Student: The target is galactoside O-acetyltransferase from Bacillales.

Target sequence: MTQGNKGLLIRYVLFKSISEKCGDNVSIHPQVYIFNARELSVGDNVSIHPMCYIDATGRIQIGSDVSIAHGTTIMSTNHQYSDVNLPIKDQPIDLINTQIDDDVWVGAKVTILAGIKVESGSVLAAGAVITKDVSKHTIVGGVPAIEIKNRGV

Starting binder: LDFFEFFDDDFDFDNVEIFLPYYDFDSLSIEEIEEMFEKMIKKAEKKMEKKIKSGKGYDYESFYNAKFVNKLKKLGEELLELLKELEEKEKQ

A model of the two together, with the target as the first chain:
Amino acid sequence: MTQGNKGLLIRYVLFKSISEKCGDNVSIHPQVYIFNARELSVGDNVSIHPMCYIDATGRIQIGSDVSIAHGTTIMSTNHQYSDVNLPIKDQPIDLINTQIDDDVWVGAKVTILAGIKVESGSVLAAGAVITKDVSKHTIVGGVPAIEIKNRGV
Amino acid sequence: LDFFEFFDDDFDFDNVEIFLPYYDFDSLSIEEIEEMFEKMIKKAEKKMEKKIKSGKGYDYESFYNAKFVNKLKKLGEELLELLKELEEKEKQ
């Protein structure tokens, strides 16, 4: 047995047993933190690389054929901050569904904020902070992320 | 043995952090993996018993724990069988 394969199999079994949905050929590498895994759905052929932080408290769906490179953060909650008479830490937490569609490549050390939809065929360049929905077949990058290029053109 | 002290009464399945991000699963023997799955199953079953006895009745958490138990029993057994087969081939 090659080194690392047993851990991948154990994590797959545990995740498939607990999650809302887990397809075939899903690999979760070491040092991945999934908070509220039962609220996370994942399609087929998905890889989540080391040191990713996935907070599914507000529900997260990840489609099929998705690769999430190391050190990426995916959020599904925000603190409210609009009441200036309360400390922010005492204001309510919004649960906001975050969605990644099929055929998406998420680069290393990307941050996807709560409530974002990343449409199919998109590429999120390494280090990007995704603050707005990402249209299908676009490549986005930077902080805040903006469109760099459309794959279809 | 020392690994299994990790699954004492303080281990919280309710906020399932089923991926112990600092733990090296690759170091576990097949027997240790089996014991880990058995402990997880037993803990989930005890939580379901507590809720039934408390009179809370059916709820999302009880449904979810039953789903987890059924899936882990099946998938865990399949994994253990696969690992045993792979170990036998490596001895040949």
């Amino acid at each position: 047995m090659t080194q690392g394969n047993k851990g991948l199999l154990i994590r797959y079994v545990l995740f498939k047993s607990i999650s809302e949905k887990c397809g075939d050929n899903v690999s979760i590498h070491p040092q991945v933190y999934i908070f509220n895994a039962r609220e996370l759905s994942v399609g087929d052929n998905v890889s989540i690389h080391p040191m990713c932080y996935i907070d599914a408290t507000g529900r997260i769906q990840i489609g099929s054929d998705v690769s999430i490179a190391h050190g990426t953060t995916i959020m599904s909650t925000n603190h409210q901050y609009s009441d200036v008479n309360l400390p922010i830490k005492d204001q309510p937490i919004d649960l906001i569904n975050t969605q990644i569609d099929d055929d998406v490549w998420v680069g290393a050390k990307v941050t996807i904020l709560a409530g974002i939809k990343v449409e199919s065929g998109s590429v999120l360049a390494a280090g990007a902070v995704i603050t707005k929905d990402v249209s299908k077949h676009t490549i986005v990058g930077g902080v805040p992320a903006i469109e760099i290029k459309n794959r279809g053109v | 043995l020392d690994f299994f002290e990790f699954f004492d009464d303080d281990f919280d399945f309710d906020n399932v952090e089923i991926f112990l991000p600092y733990y090296d699963f690759d170091s576990l023997s097949i027997e240790e993996i089996e014991e880990m799955f058995e402990k997880m199953i037993k803990k989930a079953e005890k939580k379901m018993e507590k809720k039934i006895k408390s009179g809370k009745g059916y709820d999302y958490e009880s449904f979810y724990n039953a789903k987890f138990v059924n899936k882990l029993k099946k998938l865990g057994e399949e994994l253990l069988e696969l690992l045993k087969e792979l170990e036998e081939k490596e001895k040949q």

Tutor: All structures and binding effects discussed here come from computation, with nothing measured.

Student: The first round replaces the binder's E with G at position 17, in helix 2, and L with Y at position 79, in helix 4. E17 grazes target Y33, I34 and F35; L79 packs against target L9, I10 and V13. Is this predicted to be harmful or helpful?

Tutor: Harmful, apparently, so the starting design remains the parent. Y79 reaches target Y12 but loses I10, and binder L75 loses target V13. Tyrosine may be too bulky here, though glycine could also loosen helix 2.

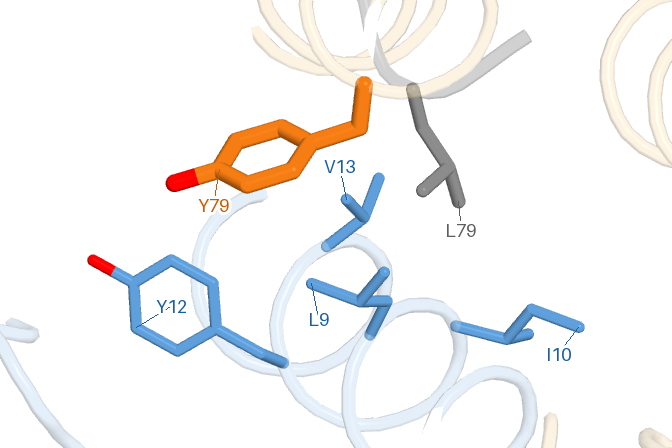
L to Y at position 79 beside target L9, I10, Y12 and V13, with old side chains gray, new ones orange and target residues blue. Each close-up shows one of several predicted models, with close polar atoms joined by dashes; the description keeps to bonds found in a majority of the models.

Student: Next come F to W at position 25, K to L at 71, L to V at 75 and L to A at 83. The old residues touch target I10 and R11, S17, V13 and K16, and M1 and K6, respectively. Will the target be bound less tightly?

Tutor: Yes, much less tightly, by prediction. No reliable complex emerges. Shortening two leucines may remove useful hydrophobic packing, but no single replacement can be blamed.

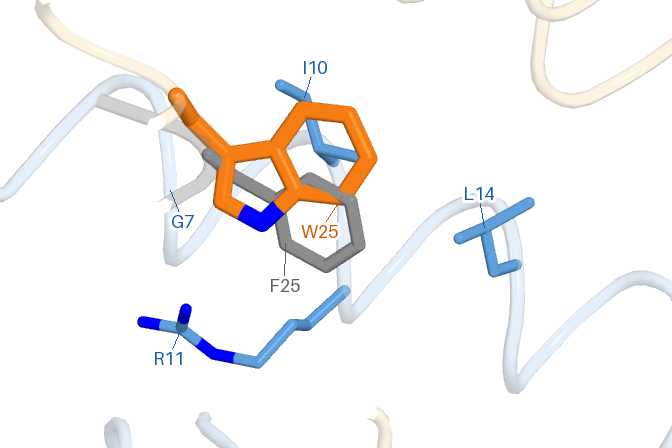
F to W at position 25, overlaid on the parent's pose, near target G7, I10, R11 and L14.

Student: Take P to H at position 21 and L to S at 72. P21 rests on target Q31 and Y33; L72's backbone hydrogen-bonds to target S17. In deciding what to keep, should we expect worse binding than the parent's?

Tutor: Yes, far worse. H21 hydrogen-bonds to the backbone of target V32 and I34, but S72 only brushes S17, and binder D26 loses a bond to target K6. The new bonds seemingly cannot offset the losses.

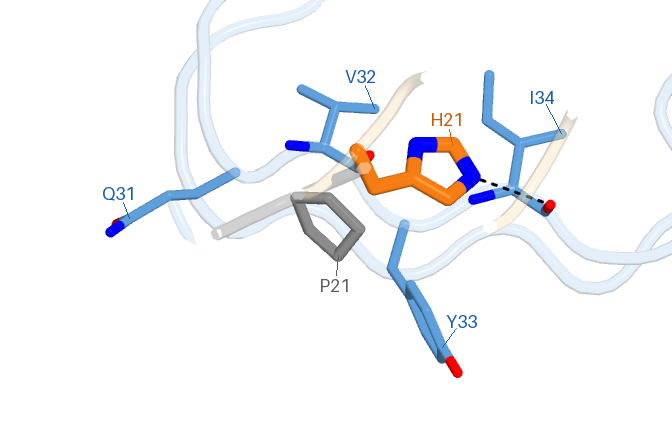
P to H at position 21, with target Q31, V32, Y33 and I34.

Student: What about L to F at position 75 and L to I at 79? Between them, these leucines cover target L9, I10, V13 and K16. Harmful or helpful?

Tutor: Very harmful, the predictions suggest, with no trustworthy placement of the binder. Both side chains stay hydrophobic, so shape probably matters: phenylalanine is larger, and isoleucine branches closer to the backbone.

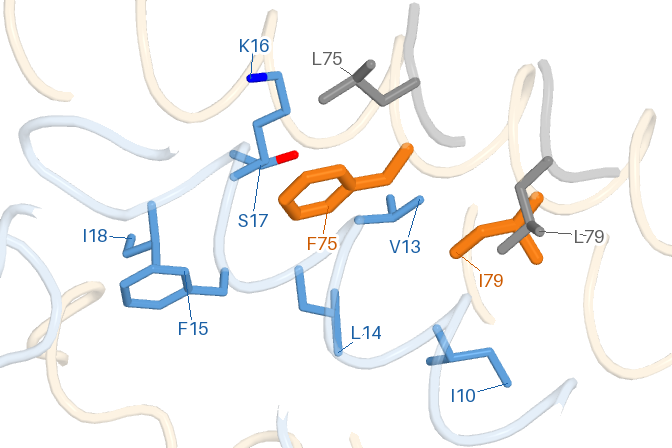
L to F at position 75 and L to I at 79, overlaid on the parent's pose, along target I10 and V13 through I18.

Student: Now V to Y at position 16, L to A at 28, Y to M at 64 and K to Y at 71. V16 skims target I34 and N36, loop residue L28 bonds through its backbone to target K6, and Y64 and K71 lean on target R38 and S17. Does predicted binding weaken?

Tutor: Yes, greatly. The binder's position becomes uncertain, leaving no contacts to explain why.

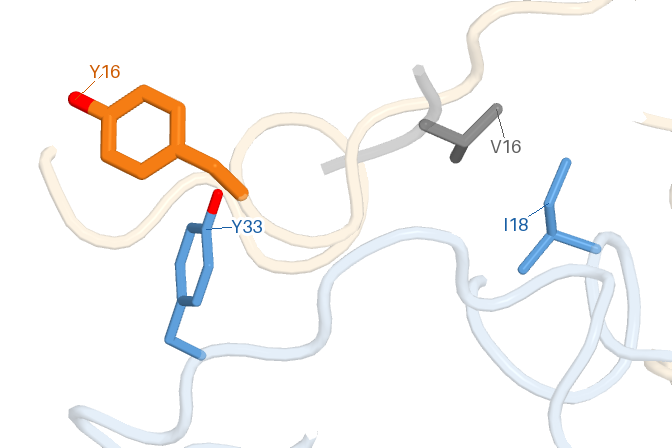
V to Y at position 16, overlaid on the parent's pose, near target I18 and Y33.

Student: Consider Y to T at position 64, which packs against target R38, and L to I at 72, whose backbone bonds to target S17. Should this variant bind worse than the parent?

Tutor: Yes, it is expected to. T64 adds hydrogen bonds to R38, while I72 touches S17 without the backbone bond. That loss may matter, and both newcomers branch near the backbone, which helices tend to disfavor.

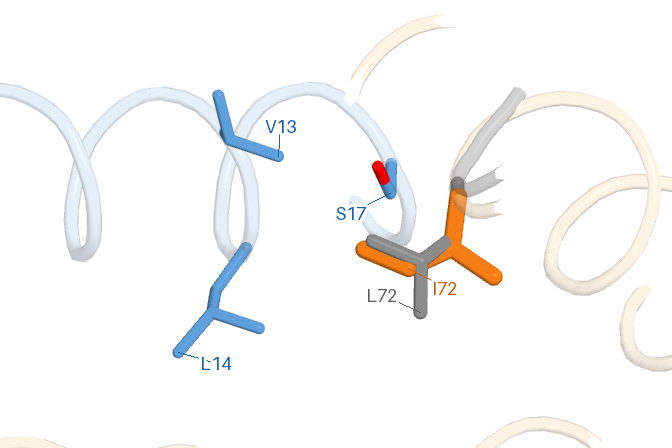
L to I at position 72, beside target V13, L14 and S17.

Student: This round has L to V at position 28, F to H at 37, Y to K at 64 and L to K at 72. The old residues meet target K6, L14, R38 and S17, respectively. Is the computed effect harmful or helpful?

Tutor: Strongly harmful, apparently, and no dependable pose is found. Histidine may cover hydrophobic L14 poorly, and K64 could repel R38, but these are guesses.

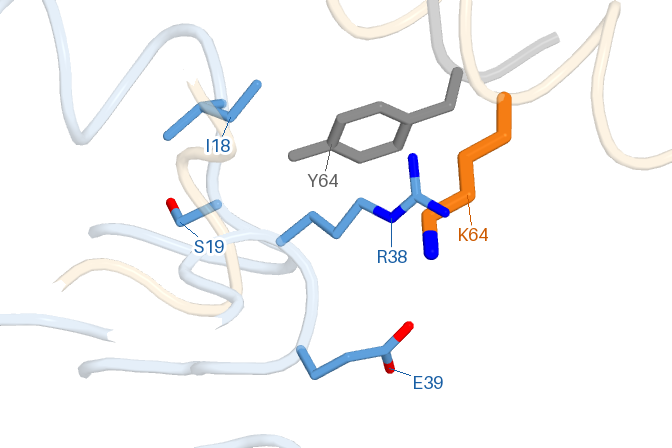
Y to K at position 64, overlaid on the parent's pose, near target I18, S19, R38 and E39.

Student: Suppose we make P to A at position 21, against target Q31 and Y33, and L to R at 75, against target V13 and K16. Will the target be held less tightly?

Tutor: No, about equally tightly in the prediction, and the parent stays. A21 keeps Y33 and makes a backbone hydrogen bond with Q31. R75 retains both partners despite K16's like charge, perhaps because its long carbon stem can stand in for leucine.

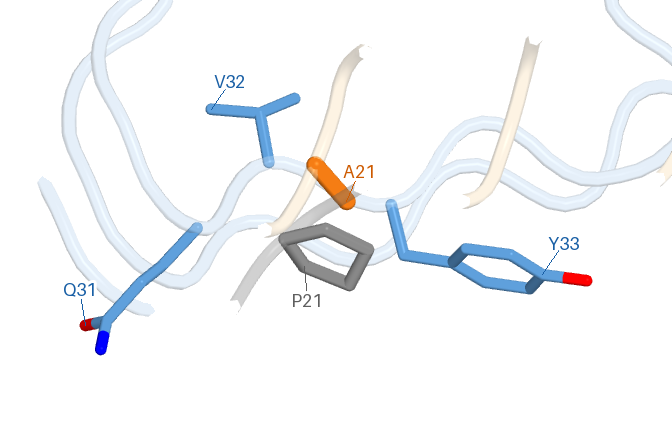
P to A at position 21, with target Q31, V32 and Y33.

Student: Next is K to R at both positions 67 and 71, in helix 4. K67 hardly reaches target S19 and E20; K71 rests on target S17. Should this one bind worse than the parent?

Tutor: No, it is predicted to bind better, and becomes the parent. R67 forms a salt bridge with target E20 and bonds to the S19 backbone. R71 keeps S17 and bonds to the backbone of target K16 and S19. Arginine's reach and extra hydrogen-bond donors probably suit the exposed carbonyls where this target helix ends, though neither replacement is tested alone.

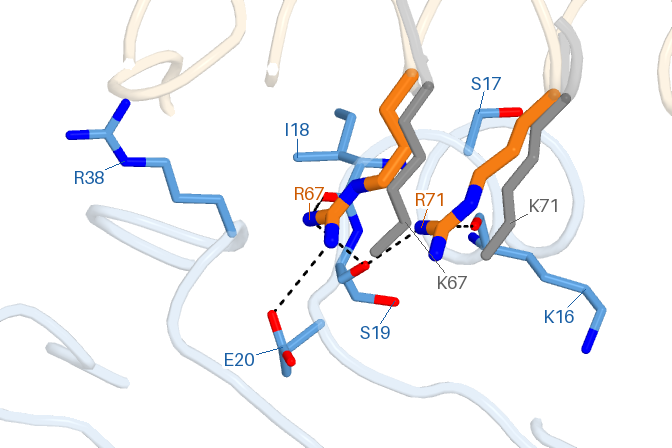
K to R at positions 67 and 71, facing target K16 through E20 and R38.

Student: Then I to M at position 18, R to N at 67, L to S at 72 and L to E at 83. Binder I18 touches target I18 and A37, R67 holds target S19 and E20, and the leucines meet target S17, and M1 and K6. Harmful or helpful?

Tutor: Markedly harmful, by prediction, with no convincing complex. Asparagine cannot make R67's salt bridge, and two leucines turn polar, so several causes are plausible.

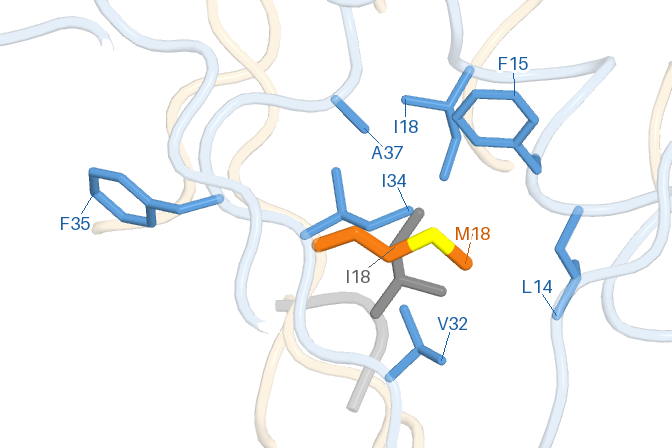
I to M at position 18, overlaid on the parent's pose, near target L14, F15, I18, V32, I34, F35 and A37.

Student: How about I to R at position 18, Y to E at 22, Y to Q at 64 and F to S at 68? Binder I18 touches target I18 and A37, Y22 has no stable partner, Y64 lies against target R38, and F68 against target S17 and I18. Is the target bound less tightly?

Tutor: No, more tightly, as modelled, and this is the new parent. E22 hydrogen-bonds to target Y33, Q64's backbone to R38, and S68 to R38 and the S17 backbone. R18 makes no lasting contact, but binder F13 and V16 now pack against target I18. Polar groups seem to suit this rim, although the credit belongs to the set.

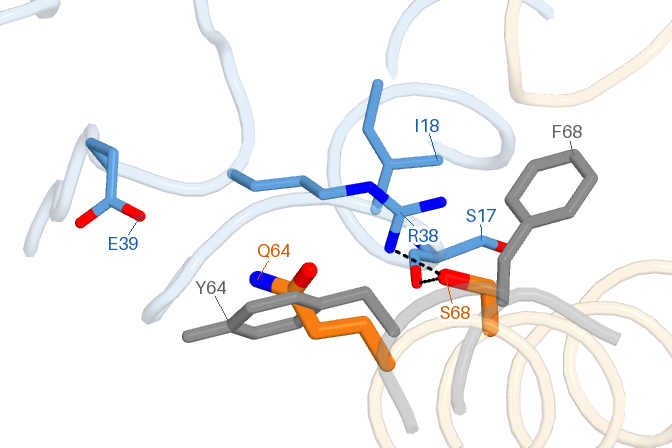
F to S at position 68 and Y to Q at 64, with target S17, I18, R38 and E39.

Student: Take L to A at position 72, bonded to target S17, and L to V at 75, against target V13 and K16. Should we expect worse binding than the parent's?

Tutor: Yes, much worse. A72 scarcely touches S17, V75 loses V13, and binder Q64 and N65 lose their bonds to target R38. The smaller side chains may let helix 4 shift.

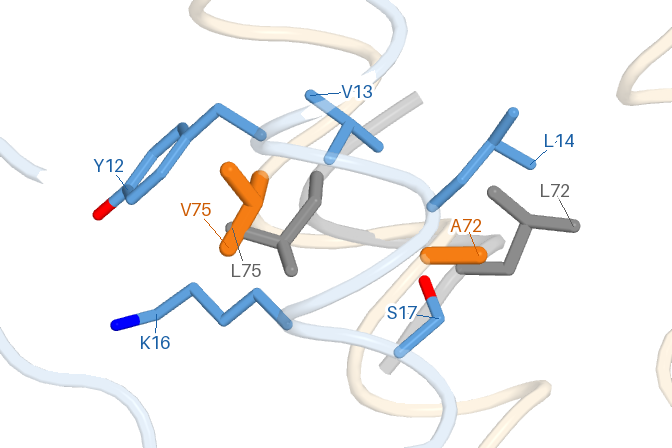
L to V at position 75 and L to A at 72, beside target Y12, V13, L14, K16 and S17.

Student: Now E to D at position 22, I to N at 33, S to V at 68 and L to H at 72. The old residues contact target Y33, K6 and I10, S17 and R38, and S17, respectively. Harmful or helpful?

Tutor: Severely harmful, the computation suggests, and the pose is unresolved. Valine lacks serine's bonding hydroxyl, and asparagine probably suits I10 poorly, but the effects cannot be separated.

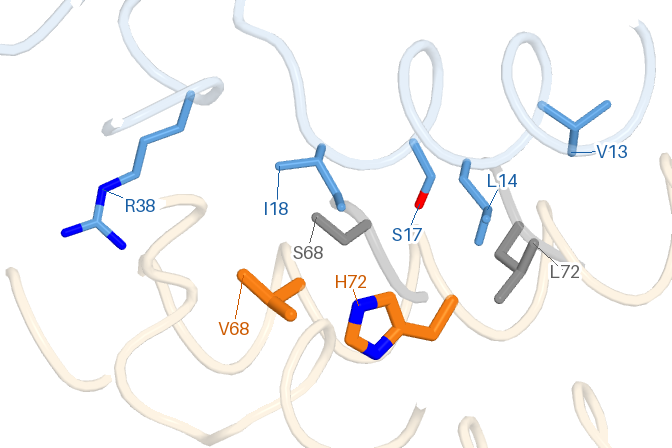
L to H at position 72 and S to V at 68, overlaid on the parent's pose, near target V13, L14, S17, I18 and R38.

Student: What of N to F at position 65, which hydrogen-bonds to target R38, and L to F at 75, against target V13 and K16? Will binding be less tight?

Tutor: Yes, by prediction. F75 keeps both partners, but F65 finds none. Binder Q64 also loses its R38 bond, and binder F37 slips from target L14 to V13. Weaker anchoring at R38 may contribute.

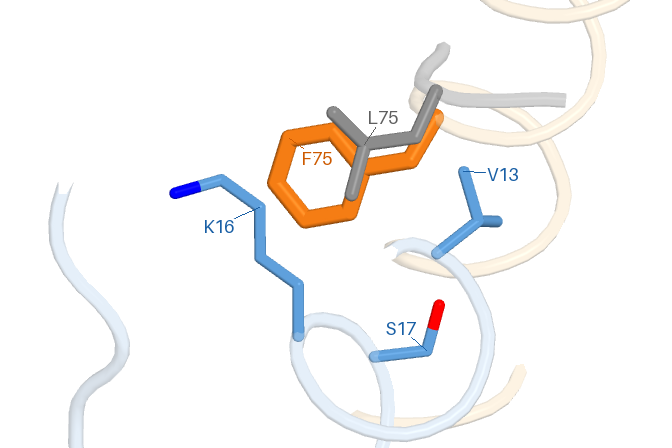
L to F at position 75, with target V13, K16 and S17.

Student: Consider E to F at position 17, M to D at 40, L to W at 79 and E to M at 90. E17 meets target F35 and N36, M40 target L14, L79 target L9, I10 and V13, and E90 target M1. Should this variant bind worse?

Tutor: Yes, far worse than the parent, it is predicted, with no credible pose. Possible causes include a charge beside hydrophobic L14, crowding by tryptophan, and lost bonds from both glutamates.

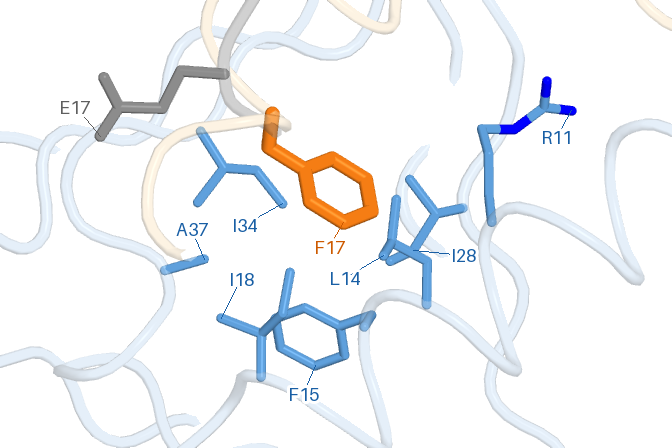
E to F at position 17, near target R11, L14, F15, I18, I28, I34 and A37.

Student: And E to Y at position 22, F to I at 37, R to N at 71 and L to A at 72? These contact target Y33, L14, S17 and S19, and S17, respectively. Harmful or helpful?

Tutor: Very harmful, apparently; the prediction cannot place the binder with confidence. Shorter side chains at 37, 71 and 72 may fall short of the target helix.

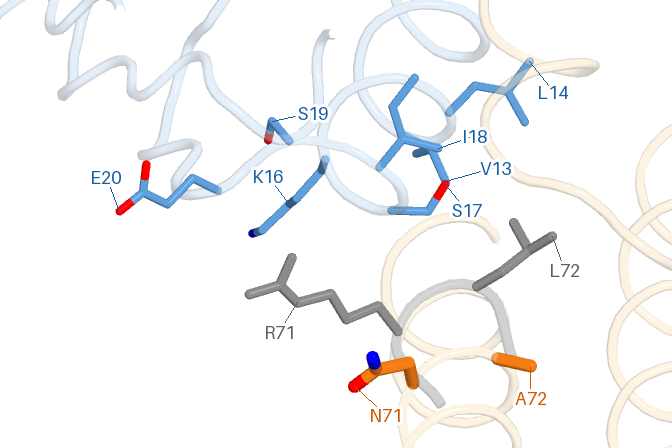
R to N at position 71 and L to A at 72, overlaid on the parent's pose, near target V13, L14 and K16 through E20.

Student: Which design comes out best overall?

Tutor: The current parent, which has a confidently modelled interface and is predicted to bind better than the start. It carries R18, E22, Q64, R67, S68 and R71.

Final binder: LDFFEFFDDDFDFDNVERFLPEYDFDSLSIEEIEEMFEKMIKKAEKKMEKKIKSGKGYDYESFQNARSVNRLKKLGEELLELLKELEEKEKQ

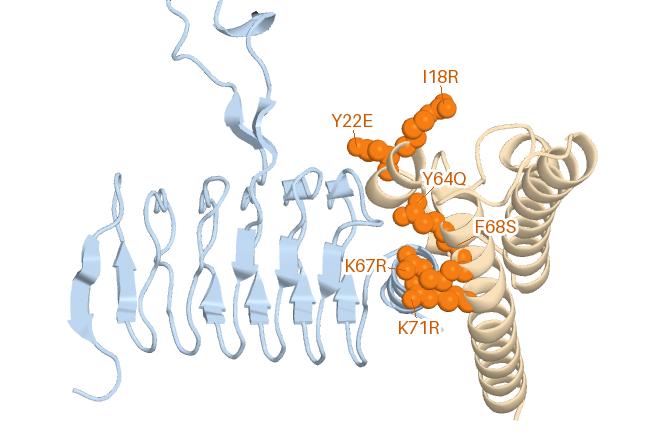
The whole final complex, with the target pale blue, the binder pale orange and side chains that differ from the start as orange spheres.

Student: What does this target want from a binder?

Tutor: The predictions favor hydrophobic cover for target L9, I10, V13 and L14, supplied by binder F25, I33, F37, M40, L75 and L79, with the loop at D26 and L28 hydrogen-bonding around target K6.

At the rim they favor polar partners: arginines at binder 67 and 71 for the backbone of target S19, Q64, N65 and S68 for target R38, and E22 for target Y33. The salt bridge to target E20 is absent from the final model, so it may be dispensable.

They disfavor replacing binder L72 or L79, putting valine or phenylalanine at 75, and placing polar groups against the hydrophobic patch. Since replacements always come in groups, these preferences for individual positions remain inferences.